Engineer: The target is a glutathione S-transferase from Myxococcia: MIQLYTDMSPHAWKIPIALEEMGLAYEVNHISLGAGAQKSADYLKISPWGVVPTIIDQEENDLVVIESGAILIYLAEKSGRLLPTSVAQRSRVLQWLMFHTANMGPAQSVMDLLTYEIEKPIPAAVEYYRQRALSMYDVFDRQLSENEYVAGEFSIADIAHWVYVGTHEWVGLTIDAFPNVQRWLSTMARRPGCCRGLDVPSPVKPDLVPPGEEFKKYRRYLEIVASMKRP

The starting design is a 75-residue minibinder: GKKSGRELWFLFKEVLVTDHKADILEESIEDKKNGNPPSTSPTAVKYAGLSLEELIKKYKEAKKELKELLEEMKQ

Computed backbone of the complex, before any changes:
Amino acid sequence: MIQLYTDMSPHAWKIPIALEEMGLAYEVNHISLGAGAQKSADYLKISPWGVVPTIIDQEENDLVVIESGAILIYLAEKSGRLLPTSVAQRSRVLQWLMFHTANMGPAQSVMDLLTYEIEKPIPAAVEYYRQRALSMYDVFDRQLSENEYVAGEFSIADIAHWVYVGTHEWVGLTIDAFPNVQRWLSTMARRPGCCRGLDVPSPVKPDLVPPGEEFKKYRRYLEIVASMKRP
Amino acid sequence: GKKSGRELWFLFKEVLVTDHKADILEESIEDKKNGNPPSTSPTAVKYAGLSLEELIKKYKEAKKELKELLEEMKQ
Repeated sequence: MIQLYTDMSPHAWKIPIALEEMGLAYEVNHISLGAGAQKSADYLKISPWGVVPTIIDQEENDLVVIESGAILIYLAEKSGRLLPTSVAQRSRVLQWLMFHTANMGPAQSVMDLLTYEIEKPIPAAVEYYRQRALSMYDVFDRQLSENEYVAGEFSIADIAHWVYVGTHEWVGLTIDAFPNVQRWLSTMARRPGCCRGLDVPSPVKPDLVPPGEEFKKYRRYLEIVASMKRP
Repeated sequence: GKKSGRELWFLFKEVLVTDHKADILEESIEDKKNGNPPSTSPTAVKYAGLSLEELIKKYKEAKKELKELLEEMKQ
């Protein structure tokens, strides 16, 4: 049995999406980021940085796998799915997976930090990272102009990108200039495994957000996530 | 005082996950009462071996936790 340690967050969602698309059985262990459970002494034994996602593969002598990209590779090799075995095709999938982990993912995470977590706005930094992110989206769009999925056939590279690209609006990006990204988002939204994985550990439910000005941005965030199933 | 926006966001995620857990437990209780096989879904599979009494206990605990979380969000 695969034990999945997760919460409702973009890096974590990659793993249940992959597990659903690969048809692998798993159990969900919710790690409450709000309660600081990710920093507990017991959790730090398996996640040294104190983050989600983490898996334990009980079929492989309780092997612990950390880092969402490494987990995706591990699961693809275990299932024989979504990572080709030919040298050329495997390399292509890994190149686009690493484009997420080293470039597009971190750029959006920095924009999220600059927009929502720091107290004092830094408009020049926000604009600088916006321009960098748009350049990366242009690379992604050009790749998709000749490919149905980012590395050709559907792969772990698409899974890695989907939640970040699908929530581009949260960080103030527009994709009107990127028609192939728009088409790819629609293609991804029609995949039942992607949709089921996005509901783990719980579906987003914007209607449950309390009324009030202080809650408007969280309702908006959940609406953006919910829209990923219906772009 | 008042909770920060980030604290409210984390509390609300806890509300969503706890509400969903209560729904799964309620469905598991109905399945047990009706003689249906246990769910194999990844969020429900841990409850498959529990008795009706154990499921009801966990359901009541989840509902209590949900009430406490909602009350904490009002502060």

How does it sit?

Analyst: Mostly along its first helix. Binder Leu8, Trp9 and Phe12 meet a hydrophobic patch that includes target Leu208, Phe215, Tyr218 and Leu222. Binder Lys13 forms a salt bridge with target Asp7, and binder Asp19 and Asp23 pair with target Lys205. The binder's loop, around positions 42 to 46, follows the target strand from Tyr26 to Val28. All structures and outcomes here are computed, not measured.

Engineer: What does E14L+P42M+V45H do?

Analyst: Predicted binding is essentially unchanged, so the starting design remains the baseline. Leu14 still touches target Ser32 but cannot hydrogen-bond to it as glutamate does. Met42 reaches target Gly23 while losing a backbone hydrogen bond to Val28, and His45 only grazes target Met1 and Glu27.

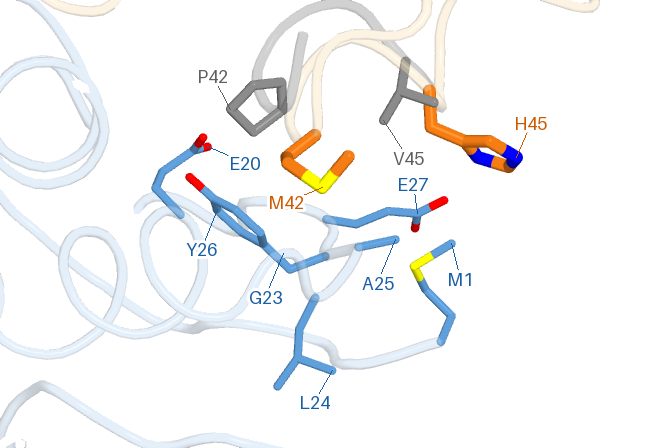
P42M and V45H near target Gly23, Tyr26 and Glu27, with old side chains gray (overlaid on the new pose), new ones orange and target residues blue. Only one of the repeated predictions is pictured each time, with dashes for its possible hydrogen bonds; the text follows the consensus of the predictions, so the two can differ.

Engineer: And R6I+W9A+K46E?

Analyst: It underperforms in silico. Binder Trp9 spans target Tyr218, Tyr221 and Leu222, whereas alanine reaches only Tyr218. Glu46 loses the lysine's hydrogen bond to the target Val28 backbone, and Ile6 settles against target Glu117. The binder's Lys13 salt bridge also goes. Losing the large ring is a plausible cause, though it isn't isolated.

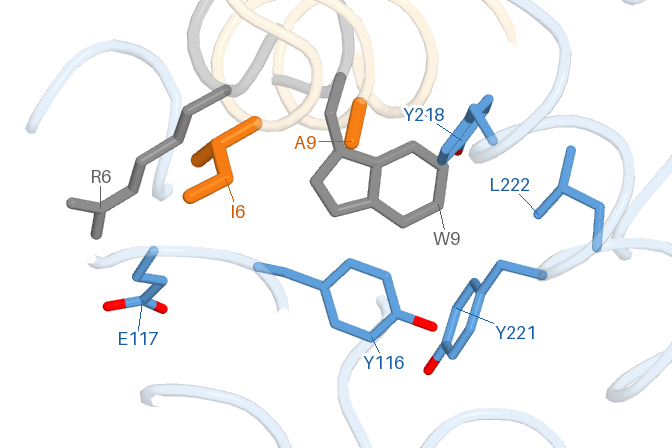
W9A and R6I beside target Glu117, Tyr218, Tyr221 and Leu222.

Engineer: How about L16W+V17A+D19N?

Analyst: It performs about like the baseline and isn't kept. Trp16 spreads across target Ser202 to Val204 and hydrogen-bonds to the Pro203 backbone. Meanwhile, Ala17 largely withdraws from target Met8 and His30, and uncharged Asn19 gives up the salt bridge to target Lys205. Gains and losses may cancel.

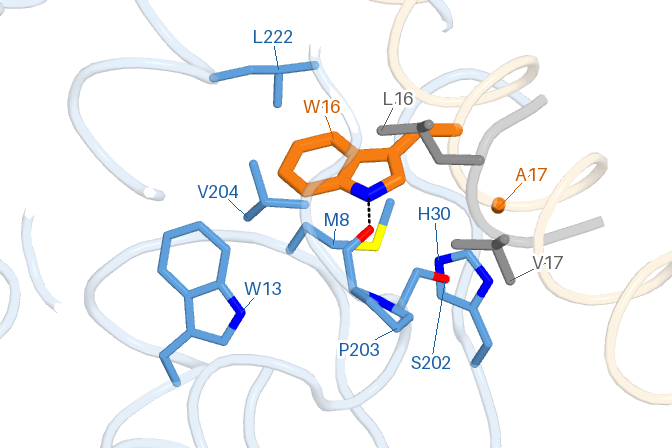
L16W and V17A among target Met8, His30, Ser202, Pro203 and Val204.

Engineer: What happens with W9L+V45Y?

Analyst: It is expected to hurt. Leu9, like alanine, keeps only target Tyr218, and binder Lys13 again loses its bridge to target Asp7. Tyr45 adds contact with target Met1. The repeated pattern suggests that a smaller hydrophobic side chain cannot cover the surface that tryptophan does.

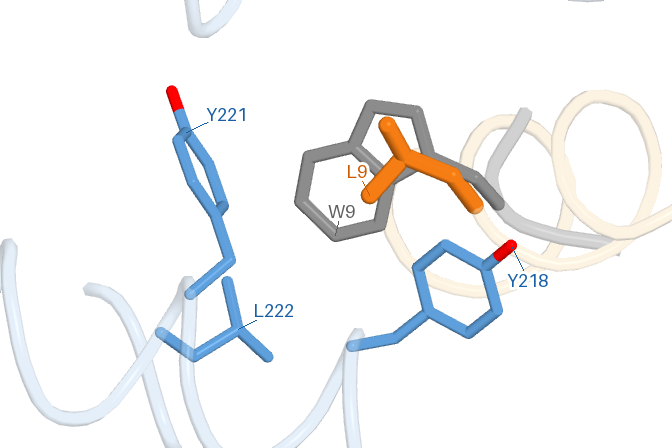
W9L facing target Tyr218, Tyr221 and Leu222.

Engineer: What about E14D alone?

Analyst: It outperforms in silico and becomes the baseline. Aspartate keeps the hydrogen bond to target Ser32 with a shorter side chain, although it sits near the like-charged target Asp7. Perhaps having less flexibility to give up makes that bond cheaper, but the contacts show no obvious gain.

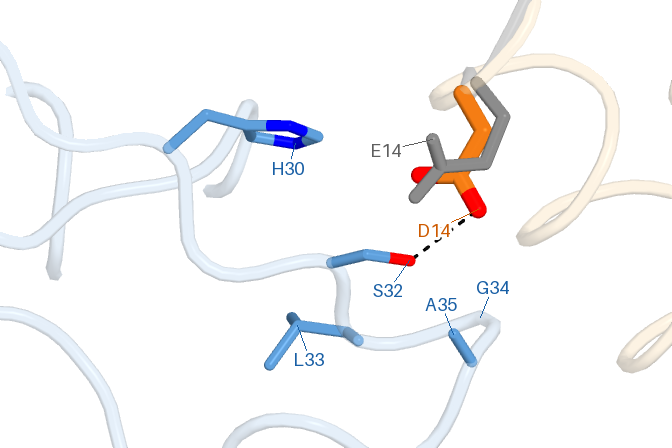
E14D near target His30, Ser32 and Leu33.

Engineer: And A48R?

Analyst: Predicted binding holds level, and the baseline stays. Neither alanine nor arginine at this loop position makes lasting contact with the target. Binder Pro42 loses its backbone hydrogen bond to target Val28, with no evident cost.

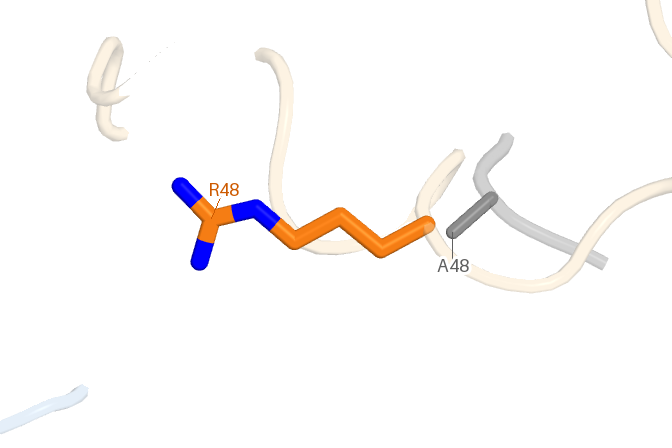
A48R, with no target residue close enough to be drawn.

Engineer: How does F10L+T43H+K60E fare?

Analyst: Predicted binding is improved, and all three mutations are carried forward. Leu10 lies against target Leu33 and Gly34, as phenylalanine does. In the loop, His43 meets target Val200 in place of the threonine's partner, Val28. Position 60, in the second helix, stays off the interface. The new histidine contact might contribute, but the credit belongs to the group.

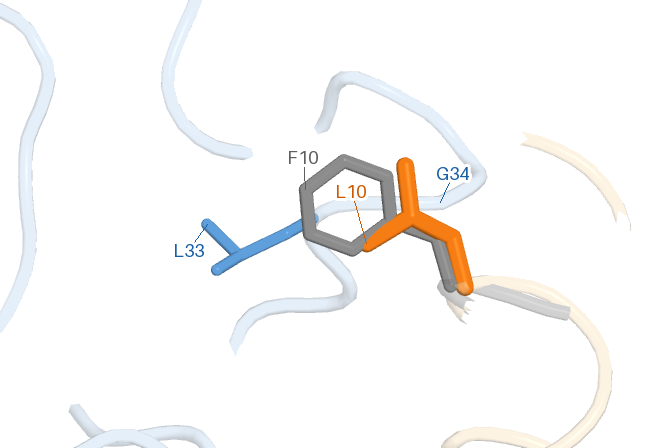
F10L beside target Leu33 and Gly34.

Engineer: What does D14S+L16F give?

Analyst: It underperforms badly in silico. Ser14 keeps the hydrogen bond to target Ser32 and removes the like-charge pairing. Phe16 retains target Met8 and Leu208 and also reaches Leu222, which binder Phe12 stops touching. The neighbouring rings may compete for space, but these contacts don't explain so large a drop.

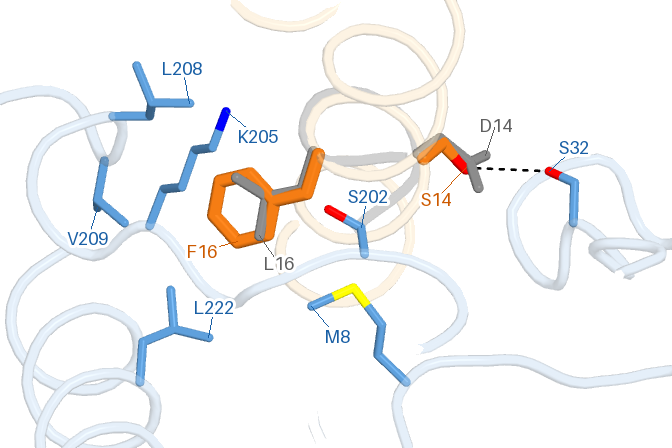
L16F and D14S with target Met8, Ser32, Leu208 and Leu222.

Engineer: And V17M+K46R?

Analyst: Predicted binding is sharply reduced. Met17 touches the same target residues as valine: Met8, His30 and Pro201. Arg46 keeps the backbone hydrogen bond to target Val28, and adds a salt bridge with Glu27 and a hydrogen bond to Asn29. The cause is unclear, but extra contacts evidently don't guarantee a better prediction.

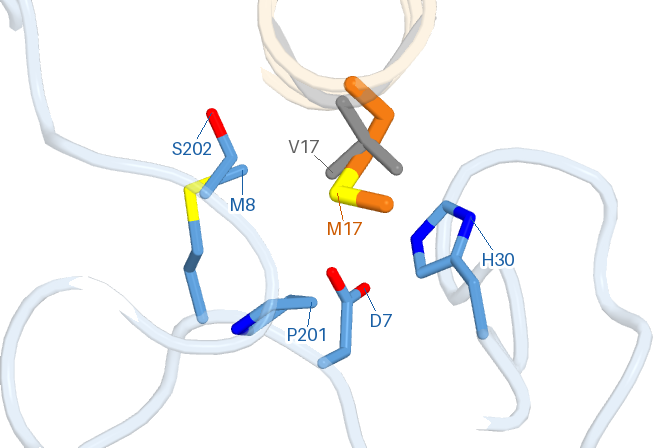
V17M among target Met8, His30 and Pro201.

Engineer: What about L10Y+F12I?

Analyst: The pair is expected to help, and it joins the baseline. Tyr10 puts a ring back against target Leu33 and Gly34. The smaller Ile12 keeps target Val209, leaves Leu208, Pro210 and Leu222, and picks up Tyr218. Further along, binder Val17 gains target Ser202, binder Asp19 gains Leu208, and binder Asp14 no longer crowds Asp7. The helix may be seating more comfortably, through either mutation or both.

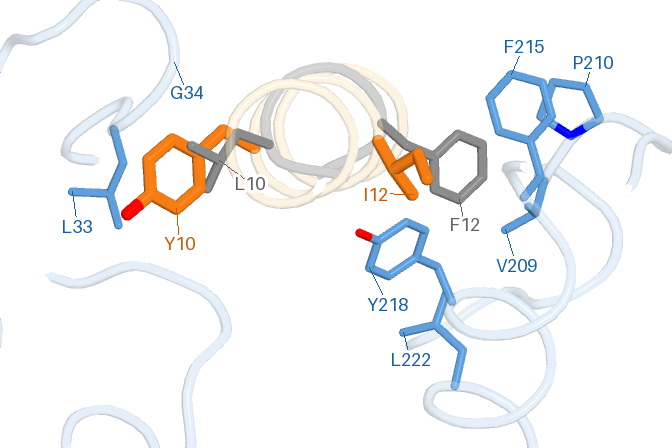
F12I and L10Y near target Leu33, Gly34, Val209 and Tyr218.

Engineer: How does R6E+D14E+P42K compare?

Analyst: It underperforms the baseline in silico. Binder Arg6 by now forms a salt bridge with target Glu117, which glutamate cannot do, and Glu6 lies by target Gly34 instead. Glu14 still bonds to target Ser32, and Lys42 adds a hydrogen bond to the target Tyr26 backbone. The charge reversal is a suspect, as is undoing the earlier gain at position 14.

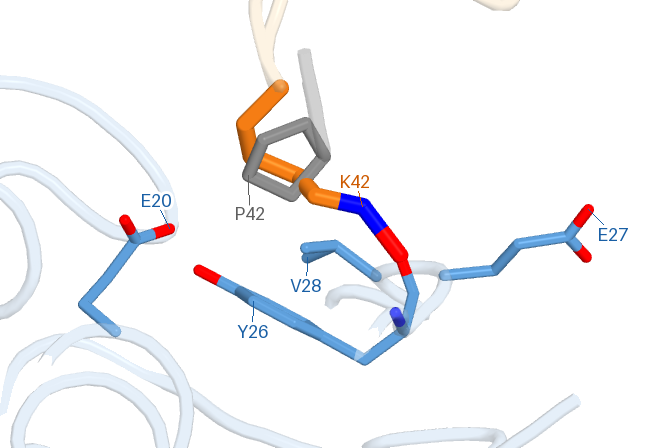
P42K beside target Tyr26, Glu27 and Val28.

Engineer: And V17I+K46E?

Analyst: This trial is expected to hurt. Ile17 keeps most of valine's neighbours but loses target Ser202. Glu46 again forfeits the hydrogen bond to target Val28, as an acidic side chain cannot donate to a backbone carbonyl. It also brings negative charge toward a strand carrying Glu27. Either mutation could be responsible.

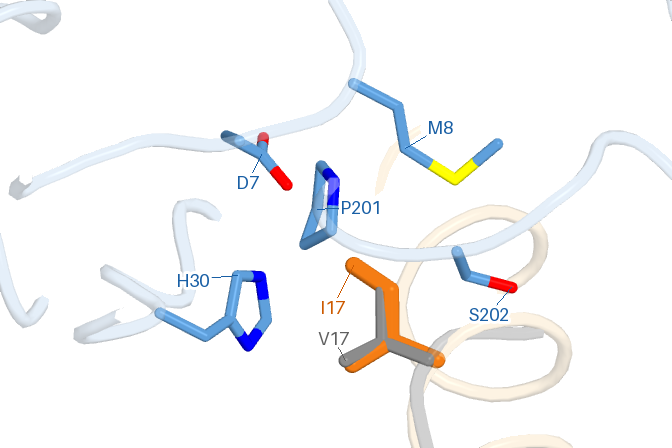
V17I near target Met8, His30, Pro201 and Ser202.

Engineer: What does K13W do by itself?

Analyst: Predicted binding is reduced. Lysine forms a salt bridge with target Asp7 and a hydrogen bond to the Met8 backbone. Tryptophan loses both and reaches target Tyr221 and Leu222, while binder Trp9 loses Leu222 and binder Leu8 leaves target Glu214 and Phe215. The added hydrophobic contact apparently cannot repay the lost polar anchor and the disturbed neighbours.

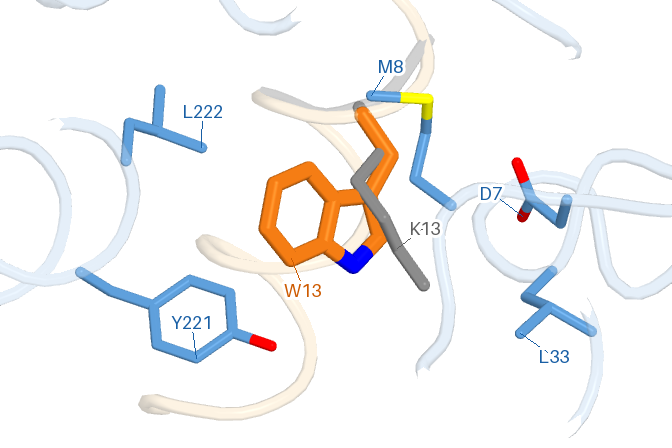
K13W among target Asp7, Met8, Tyr221 and Leu222.

Engineer: How about H20F+V45Y?

Analyst: It makes little difference in silico and isn't adopted. Phe20 rests on target Ser202 and Pro203 just as histidine does, so either ring seems acceptable. Tyr45 again adds target Met1 to its Glu27 contact. Its apparent harmlessness here points toward W9L as the problem in the earlier pairing.

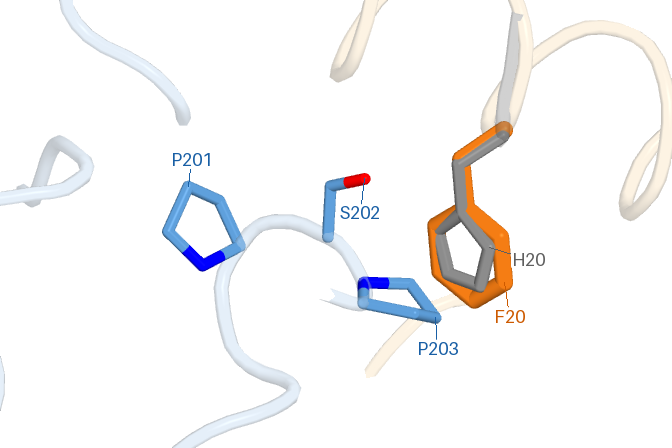
H20F beside target Pro201, Ser202 and Pro203.

Engineer: And V17A+P42N?

Analyst: Predicted binding falls steeply. Ala17 keeps only target His30, losing Met8, Pro201 and Ser202, while Asn42 stays against target Tyr26. Binder Leu16 loses its backbone hydrogen bond to target Ser202, and binder His43 and Val45 lose their contacts too. Alanine may leave a gap. It is tolerated in the earlier trial with Trp16, where that larger neighbour might compensate, but P42N could also matter here.

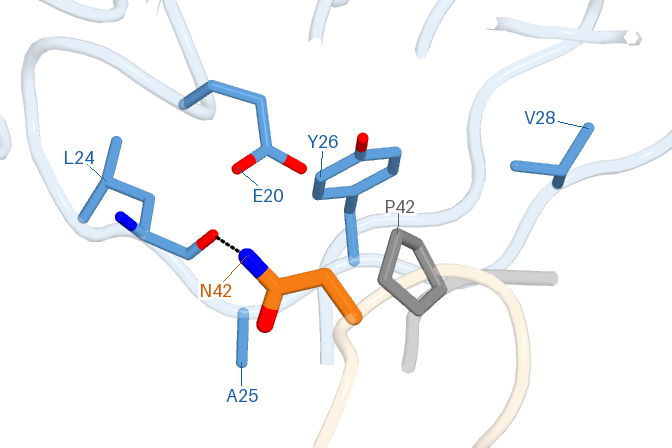
P42N near target Glu20, Tyr26 and Val28.

Engineer: Which design comes out best overall?

Analyst: The one carrying F10Y+F12I+E14D+T43H+K60E. It far outperforms the start in silico, with a confidently modelled interface. Its sequence is: GKKSGRELWYLIKDVLVTDHKADILEESIEDKKNGNPPSTSPHAVKYAGLSLEELIKKYEEAKKELKELLEEMKQ

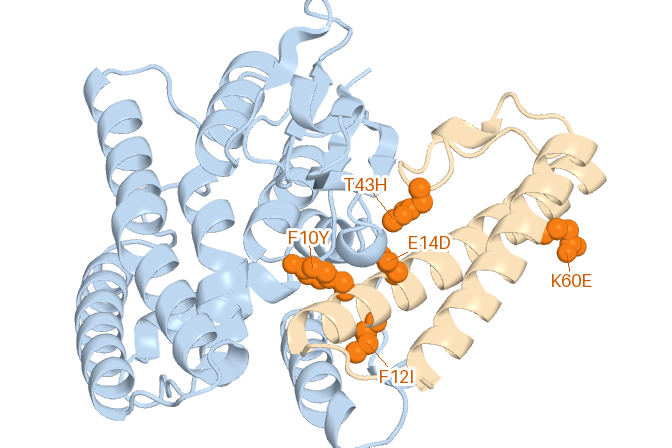
The final complex, with the target pale blue, the binder pale orange and side chains that differ from the start as orange spheres.

Engineer: So what does this target want from a binder?

Analyst: The predictions favor a first helix that combines hydrophobic coverage with well-placed charges. Binder position 9 appears to need a large aromatic across target Tyr218, Tyr221 and Leu222, supported by Leu8 and Leu16. Tyr10 by target Leu33 and Ile12 by target Val209 work well as a pair. The clearest single-position preferences are lysine over tryptophan at 13, facing target Asp7, and aspartate over glutamate at 14, facing target Ser32.

The best design also keeps Val17 against target Met8 and His30, Arg6 opposite target Glu117, and Asp19 and Asp23 opposite target Lys205. In its loop, His43 meets target Val200 and Lys46 bonds to target Val28. Binder positions 20, 45 and 48 look tolerant.

The predictions argue against shrinking Trp9 or trading the Lys13 charge for bulk. They also discourage acids at 6 or 46, resizing Val17, and combining Ser14 with Phe16, though those warnings all come from grouped mutations.